# Recognition of a Chloroflexota Restriction Endonuclease by a Nanobody

The target is a restriction endonuclease from a Chloroflexota bacterium, or possibly one domain of it.

Target sequence: MSAPGPLDLPAVLSALAEQRPVFHSEADFQHALAWAIRERHPNMKVRLEYAVTLDGKRGHVDIRLDDADGPKVVELKYWTRELDLIVDDEEYRLREHGREPLARYDLWRDIARIERLIDDKLVGGGHIVALTNVQGYWNAGRPGTIDEGLRIHEGHVVHGSLSLSPKAKPGTTKGREKPIELRGSYVTRWRPYSQPAEVPGGEFRYLLLDVGAGLRAS

Starting nanobody: QVQLVESGGGPVEAGGSLRLSCAASGRTSSIATMAWFRQAPGKEREFLSVLGWLTGSTSIADSVKGRFTMSRDPAKITVYLQMNGLKPEDTAVYYCAATDFPIVRGIPRARHFDDWGQGTQVTVSS

Here is the predicted structure of the unmutated complex.
């Protein structure tokens, strides 16, 4: 194999799904994905929990990747509903995360953070990968919920200023009161990941969003 | 708790056939997987077949593929093991097992099963 080609997350995720159709936790998914990226792209530098400073504040990104095309980041989400199963002699006991409106808010906050890393020239691009067995993320919900503008269902177009609805009860939006200001426009598309069991919660899909320098009109 | 009762064992001549039954009772609504194992004297329990309860799908161990078939009757909450072409080396105690977990990919192991029957003896004469 000569020089590696560009990062191909759908191909990496497809191969990973065949070997690991389910994970114990987000950390399990993070490590497994990082390993799979390195196997497919052996000359790529892969670093986990990489420290960054943005607006004078320290934080980290889940995965930093470096190759001849420059630095990129990948942020991960692993949202589950309850699922108990055995795959390849290994027992999985997934718990329900819940709090979908807050999870949706946090996803867009992470997108906005990647946009600022790009604007500050700390990275050249980034990605979000959200893996879930919760159908409510990829299906449209009823109108009027506190997170209607934040939804990530199939085909939803998201841009501009995002916030949880002012109809939210006191305390529900604690820590998430600030609007999220997106620079780009995103269309959410879900891809199949795996279906390890024909039971409720036995189907996994992933959302991949690409964050890059070309998001604004040139 | 699930109670499992095997039946249908006994003596049989080589080349013959037997059909084992395993009836489940108690808290059967949580059963996701049922399986057949056997144990010959002085040996560990050997996996034979597994059935996913919701779909009815089955998988058979290579050592008995083509001779043994697993099936179910959902109305009676019962699984069966049809054994054809029996050989003296099939002589063993046959056990039924159940668990609340779907088991996918890989060879089911005895440790994956929470509930076991008492077993039924199959003796194959030459």
């Amino acid at each position: 194999m000569s020089a590696p080609g560009p990062l191909d997350l759908p191909a990496v995720l497809s191969a990973l799904a065949e070997q690991r159709p389910v994970f114990h936790s987000e950390a399990d998914f993070q490590h497994a994905l990082a390993w799979a990226i390195r196997e497919r792209h052996p000359n790529m530098k892969v670093r986990l929990e990489y420290a960054v400073t943005l607006d004078g504040k320290r934080g980290h990104v889940d995965i930093r990747l470096d190759d001849a095309d420059g630095p990129k980041v990948v942020e991960l989400k692993y949202w589950t509903r309850e699922l108990d199963l055995i795959v390849d002699d290994e027992e999985y006991r997934l718990r329900e995360h819940g709090r979908e409106p807050l999870a949706r808010y946090d996803l867009w906050r992470d997108i906005a953070r990647i946009e600022r890393l790009i604007d500050d020239k700390l990275v050249g691009g980034g990605h979000i990968v959200a893996l879930t067995n919760v159908q409510g993320y990829w299906n449209a919900g009823r109108p009027g919920t506190i997170d209607e503008g934040l939804r990530i269902h199939e085909g939803h177009v998201v841009h501009g200023s995002l916030s949880l609805s002012p109809k939210a009860k006191p305390g529900t939006t604690k820590g998430r009161e600030k609007p999220i200001e997106l620079r780009g426009s995103y269309v959410t598309r879900w891809r199949p990941y795996s279906q390890p069991a024909e039971v409720p919660g036995g189907e996994f899909r992933y959302l991949l969003l690409d964050v890059g320098a070309g998001l604004r009109a040139s | 708790q699930v109670q499992l009762v095997e039946s249908g064992g006994g003596p049989v001549e080589a080349g013959g056939s037997l059909r084992l039954s395993c009836a489940a009772s108690g808290r059967t609504s949580s059963i996701a997987t049922m399986a057949w194992f056997r144990q010959a004297p002085g040996k560990e329990r050997e996996f034979l077949s597994v059935l996913g309860w919701l779909t009815g799908s089955t998988s058979i161990a290579d050592s008995v593929k083509g001779r043994f078939t697993m099936s179910r009757d959902p109305a009676k909450i019962t699984v069966y093991l049809q054994m054809n072409g029996l050989k003296p080396e099939d002589t063993a105690v046959y056990y039924c097992a159940a668990t609340d977990f779907p088991i996918v990919r890989g060879i089911p192991r005895a440790r994956h099963f929470d509930d076991w029957g008492q077993g039924t003896q199959v003796t194959v004469s030459s």

The site centers on a strand, L83 to V87, followed by the acidic loop residues D88 and D89 and the strand residues E91 and R93. It also takes in E18, Q19, P21 and a loop running from P196 to P200.

The nanobody's CDR3 pairs with the backbone of target I86 and D88, while its CDR2 meets target E198. Numbering is sequential along each chain and follows no antibody scheme. All structures and binding outcomes here are computed predictions, not laboratory measurements. Each change is made in the nanobody, on the best design so far, called the template.

## R105M

With R105M, predicted affinity falls. The arginine forms a salt bridge with target D88, rests against P21 and hydrogen-bonds to the backbone of E18 and Q19. Methionine has no equivalent polar group, which may explain why this design cannot be placed with confidence.

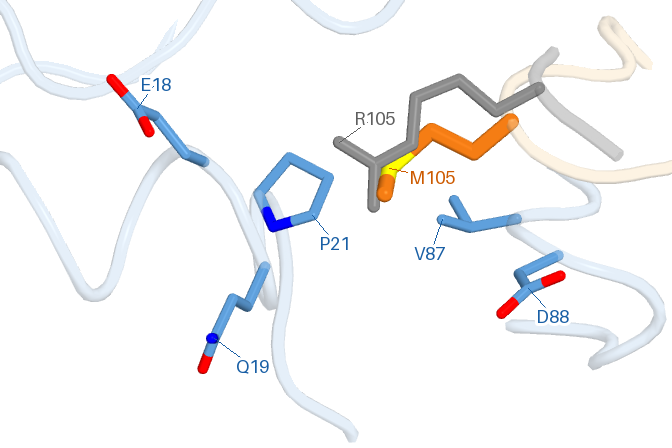
Nanobody change R105M, with the old side chain in gray, the new in orange, and target E18, Q19, P21, V87 and D88 in blue. Here and below, any dashes link polar atoms that lie close in one sampled model; the text follows the consensus of the predictions, so the two can differ.

## G106R

The G106R design ranks lower than the template. The glycine backbone hydrogen-bonds to target D88, whereas arginine yields no reliable complex. The loop may need glycine's small size or flexibility here.

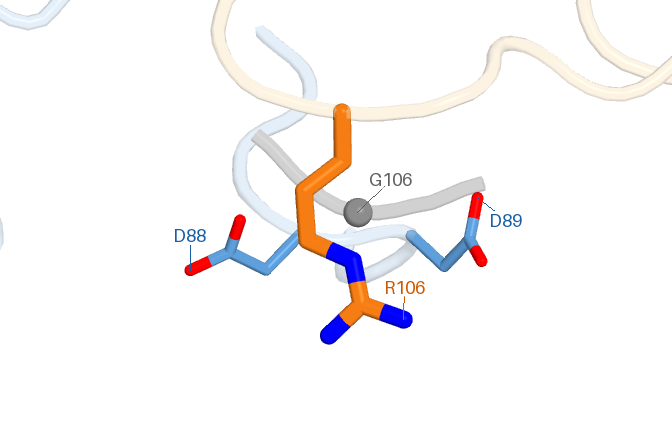
G106R beside target D88 and D89.

## I107V

I107V leaves predicted affinity about the same and is not kept. Neither side chain makes steady contact with the target.

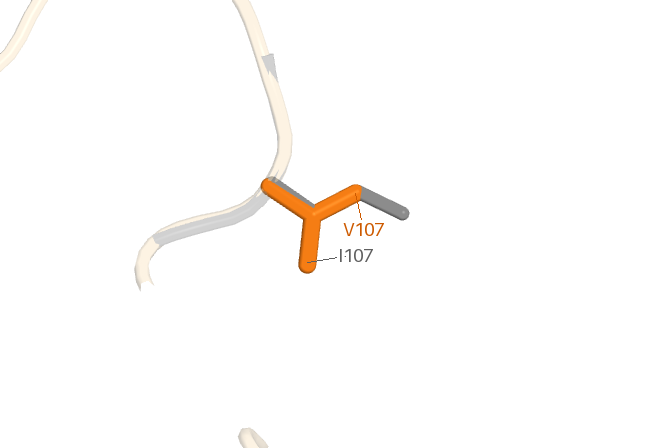
I107V, with no target residue close enough to draw.

## R109W

R109W is disfavored by the calculation. Arginine lies against target D89 in a salt bridge, and with tryptophan the binding mode becomes uncertain. A neutral ring seems a poor substitute for the charge pair.

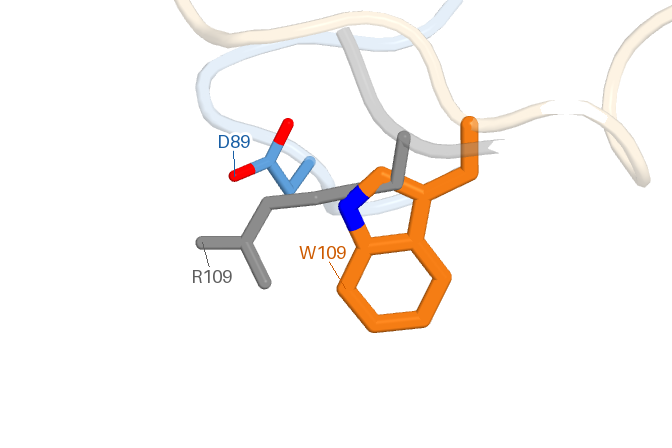
R109W beside target D89.

## S57R + P102Y

Predicted affinity is far higher with S57R + P102Y, and this design becomes the template. In CDR2, S57 has no steady partner, whereas R57 forms a salt bridge with target E198.

In CDR3, tyrosine retains proline's contacts with target L85 and V199 and exchanges A197 for L83. Its backbone pairs with target D84 as well as I86, plausibly because it has the amide hydrogen that proline lacks. Elsewhere, nanobody R105 gains contact with target V87, V104 loses its backbone bond to target D88, and D100 approaches the like-charged target D84. The changes arrive together, so the gain cannot be assigned to either alone.

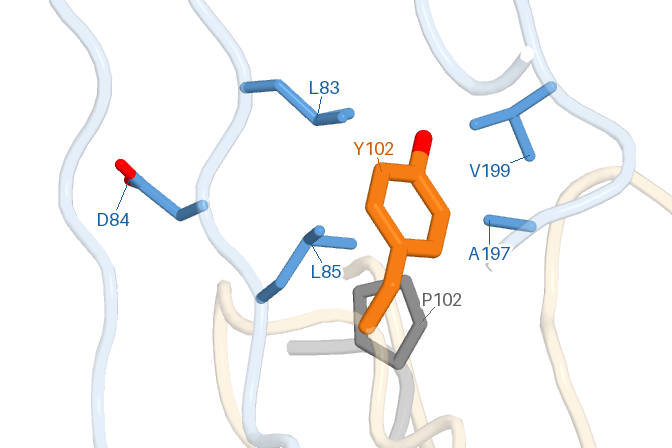
P102Y among target L83, D84, L85, A197 and V199.

## F101Q

F101Q lowers predicted affinity. Phenylalanine lies across target D84, L85, I86, E91 and R93. Glutamine adds hydrogen bonds to R93 and the L85 backbone but no longer packs against L85, which suggests that the new bonds do not repay the lost packing.

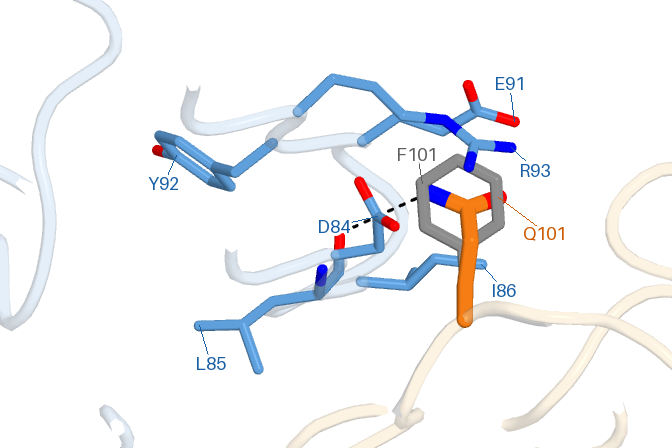
F101Q among target D84, L85, I86, E91 and R93.

## R105G

The calculation disfavors R105G. Glycine only grazes target D88, giving up arginine's salt bridge and its reach to E18, Q19, P21 and V87. Nanobody V104 regains its backbone bond to target D88, but R111 loses its bond to the backbone of target D89.

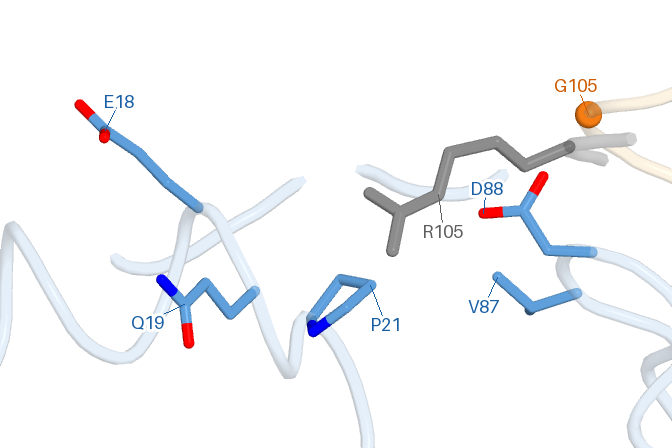
R105G with target E18, Q19, P21, V87 and D88.

## R105K + R111Y

The design carrying R105K + R111Y ranks lower. Lysine preserves the salt bridge and backbone bond with target D88 but loses E18, Q19 and P21. At nanobody position 111, tyrosine hydrogen-bonds to target D89 without arginine's salt bridge. Either change, or both, could be responsible.

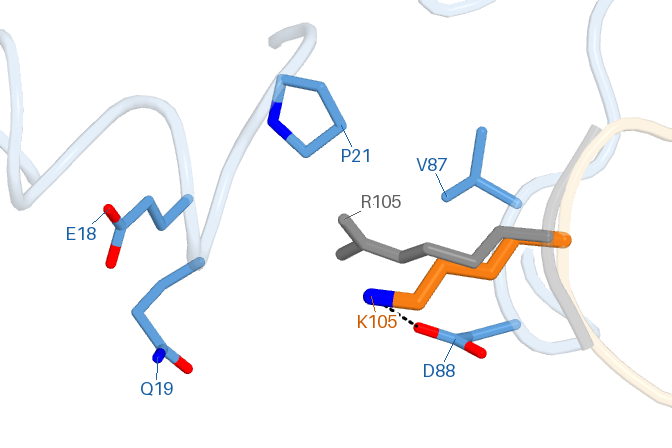
R105K with target E18, Q19, P21, V87 and D88.

## F101R

With F101R, predicted affinity rises, and the change enters the template. Arginine covers the same target residues as phenylalanine, L85 included, and adds a salt bridge with E91. This appears to outweigh both the nearby positive charge of target R93 and the loss of nanobody R111's bond to the target D89 backbone.

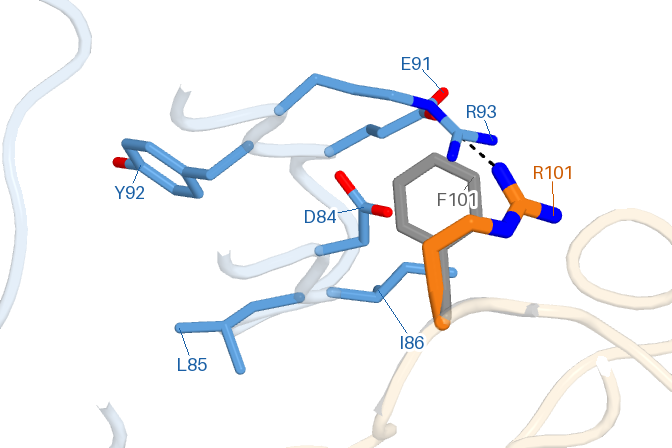
F101R among target D84, L85, I86, E91 and R93.

## A110P

The A110P design ranks about level with the template, so alanine stays. Neither residue engages the target consistently, and the loop seems to tolerate proline's constraint.

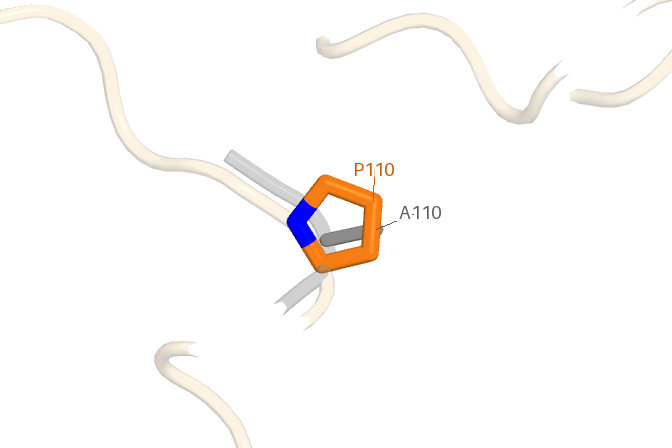
A110P, with no target residue near enough to show.

## G52V

G52V is favored by the calculation and is carried forward. Glycine at this CDR2 position has no steady contact, while valine just brushes target V199. Nanobody L54 also comes to rest on target P200, so the benefit may be indirect, through the positioning of CDR2.

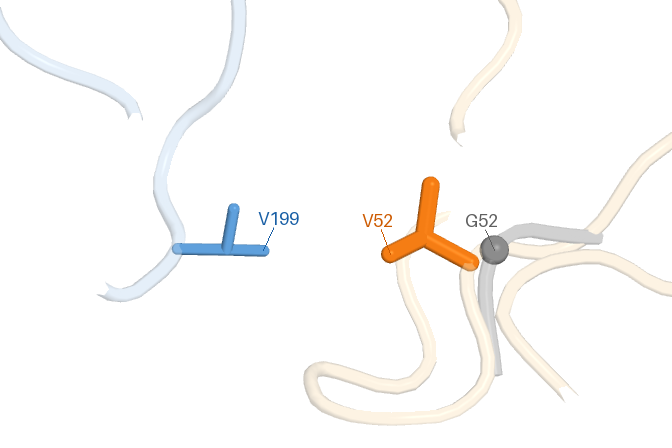
G52V beside target V199.

## H112L

Predicted affinity falls sharply with H112L. Histidine sits against target I86 and D89 and hydrogen-bonds to the latter. Leucine keeps only the I86 contact, and nanobody V104 loses its backbone bond to target D88. The position seems to need a side chain that both packs and hydrogen-bonds.

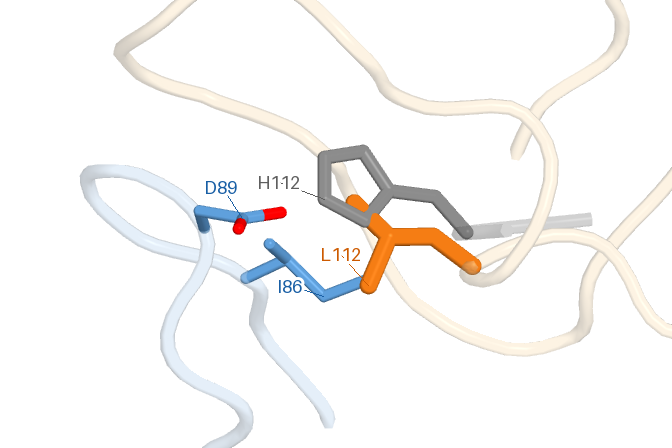
H112L beside target I86 and D89.

## V52F

V52F ranks lower than the template. Valine's light contact with target V199 disappears, as does the backbone bond between nanobody V104 and target D88. Since valine outranks both glycine and phenylalanine, modest bulk probably fits best.

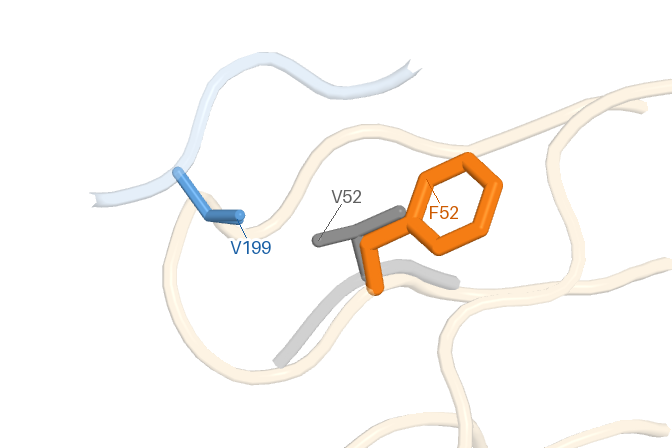
V52F beside target V199.

## R105S

Predicted affinity is lower with R105S. Serine makes only glancing contact with target D88 and is presumably too short to reach arginine's other partners. Nanobody V104 picks up contact with target L85 but loses its backbone bond to D88.

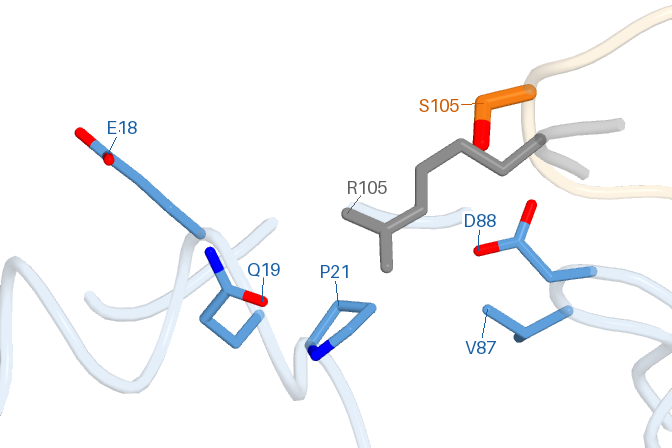
R105S with target E18, Q19, P21, V87 and D88.

## Y102T + V104L

The calculation strongly disfavors Y102T + V104L. In the template, both positions pair with the target backbone, while Y102 contacts target L83, L85 and V199, and V104 contacts target V87 and P196. The new design has no dependable bound structure, so its contacts cannot show which change does the harm.

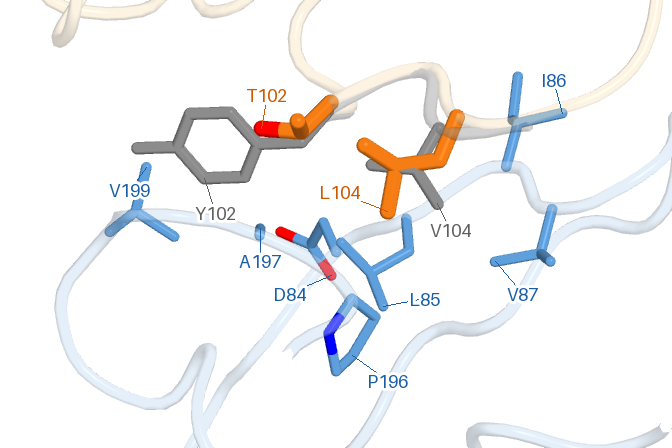
Y102T + V104L with target D84 to V87, P196, A197 and V199.

## Y102R

The Y102R design ranks far lower. Arginine keeps the backbone bonds to target D84 and I86 and still touches L85 and V199. However, contact with target L83 is lost, and nanobody L54 parts from target P200. The likely cause is that a flexible, charged side chain suits this hydrophobic patch less well than an aromatic ring.

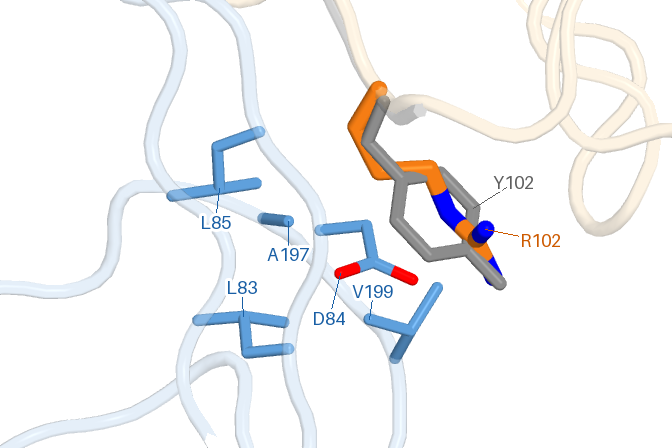
Y102R among target L83, D84, L85, A197 and V199.

## R101Q

With R101Q, predicted affinity falls. Glutamine replaces the like-charge approach to target R93 with a hydrogen bond, but forfeits the E91 salt bridge and the packing against L85. Those losses apparently count for more.

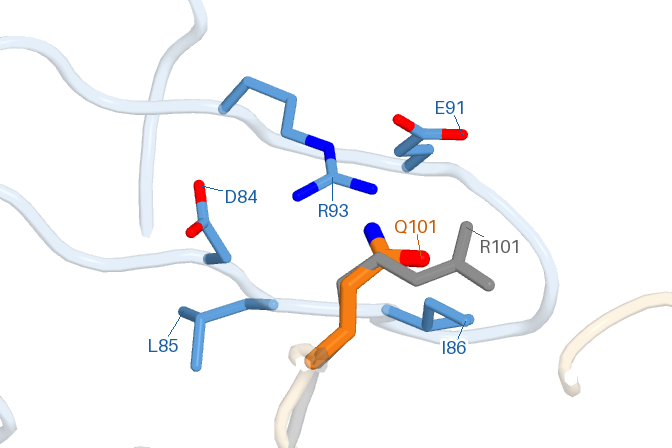
R101Q among target D84, L85, I86, E91 and R93.

## The final design

The best design carries G52V + S57R + F101R + P102Y. Its predicted affinity is far higher than that of the starting nanobody, and its interface is modelled with confidence.

Final sequence: QVQLVESGGGPVEAGGSLRLSCAASGRTSSIATMAWFRQAPGKEREFLSVLVWLTGRTSIADSVKGRFTMSRDPAKITVYLQMNGLKPEDTAVYYCAATDRYIVRGIPRARHFDDWGQGTQVTVSS

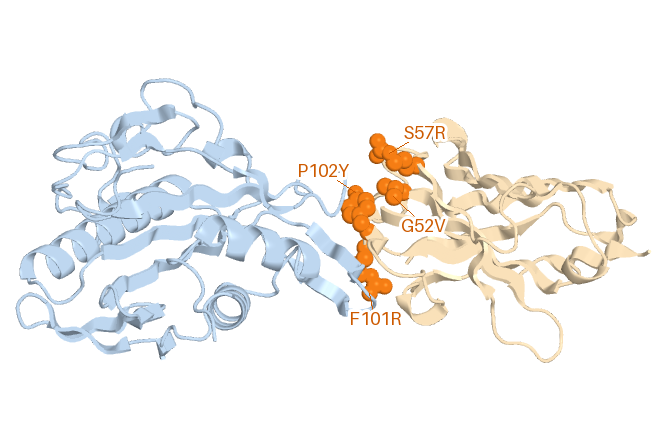
The final complex, with the target in pale blue, the nanobody in pale orange and the changed side chains as orange spheres.

## What this target wants from a binder

The predictions favor a CDR3 whose backbone, at positions 102, 104 and 105, pairs with target D84, I86 and D88. Along this stretch, the best design places tyrosine at 102 and valine at 104 against the target's hydrophobic residues.

Around that core, the calculation favors arginines facing acids: nanobody R101 with target E91, R105 with target D88, and R109 with target D89. Nanobody R57 and R111 fit the pattern, though neither is tested alone. Histidine is preferred at 112, where it combines packing with a hydrogen bond, and a medium-sized valine at 52 in CDR2.

The predictions argue against replacing nanobody R105, and against glutamine at 101, tryptophan at 109, leucine at 112 or phenylalanine at 52. The changes tried at 107 and 110 make little difference. Positive charge is not favored everywhere on this largely acidic site: arginine lowers predicted affinity in place of G106, and lowers it sharply at 102, where it faces a hydrophobic surface.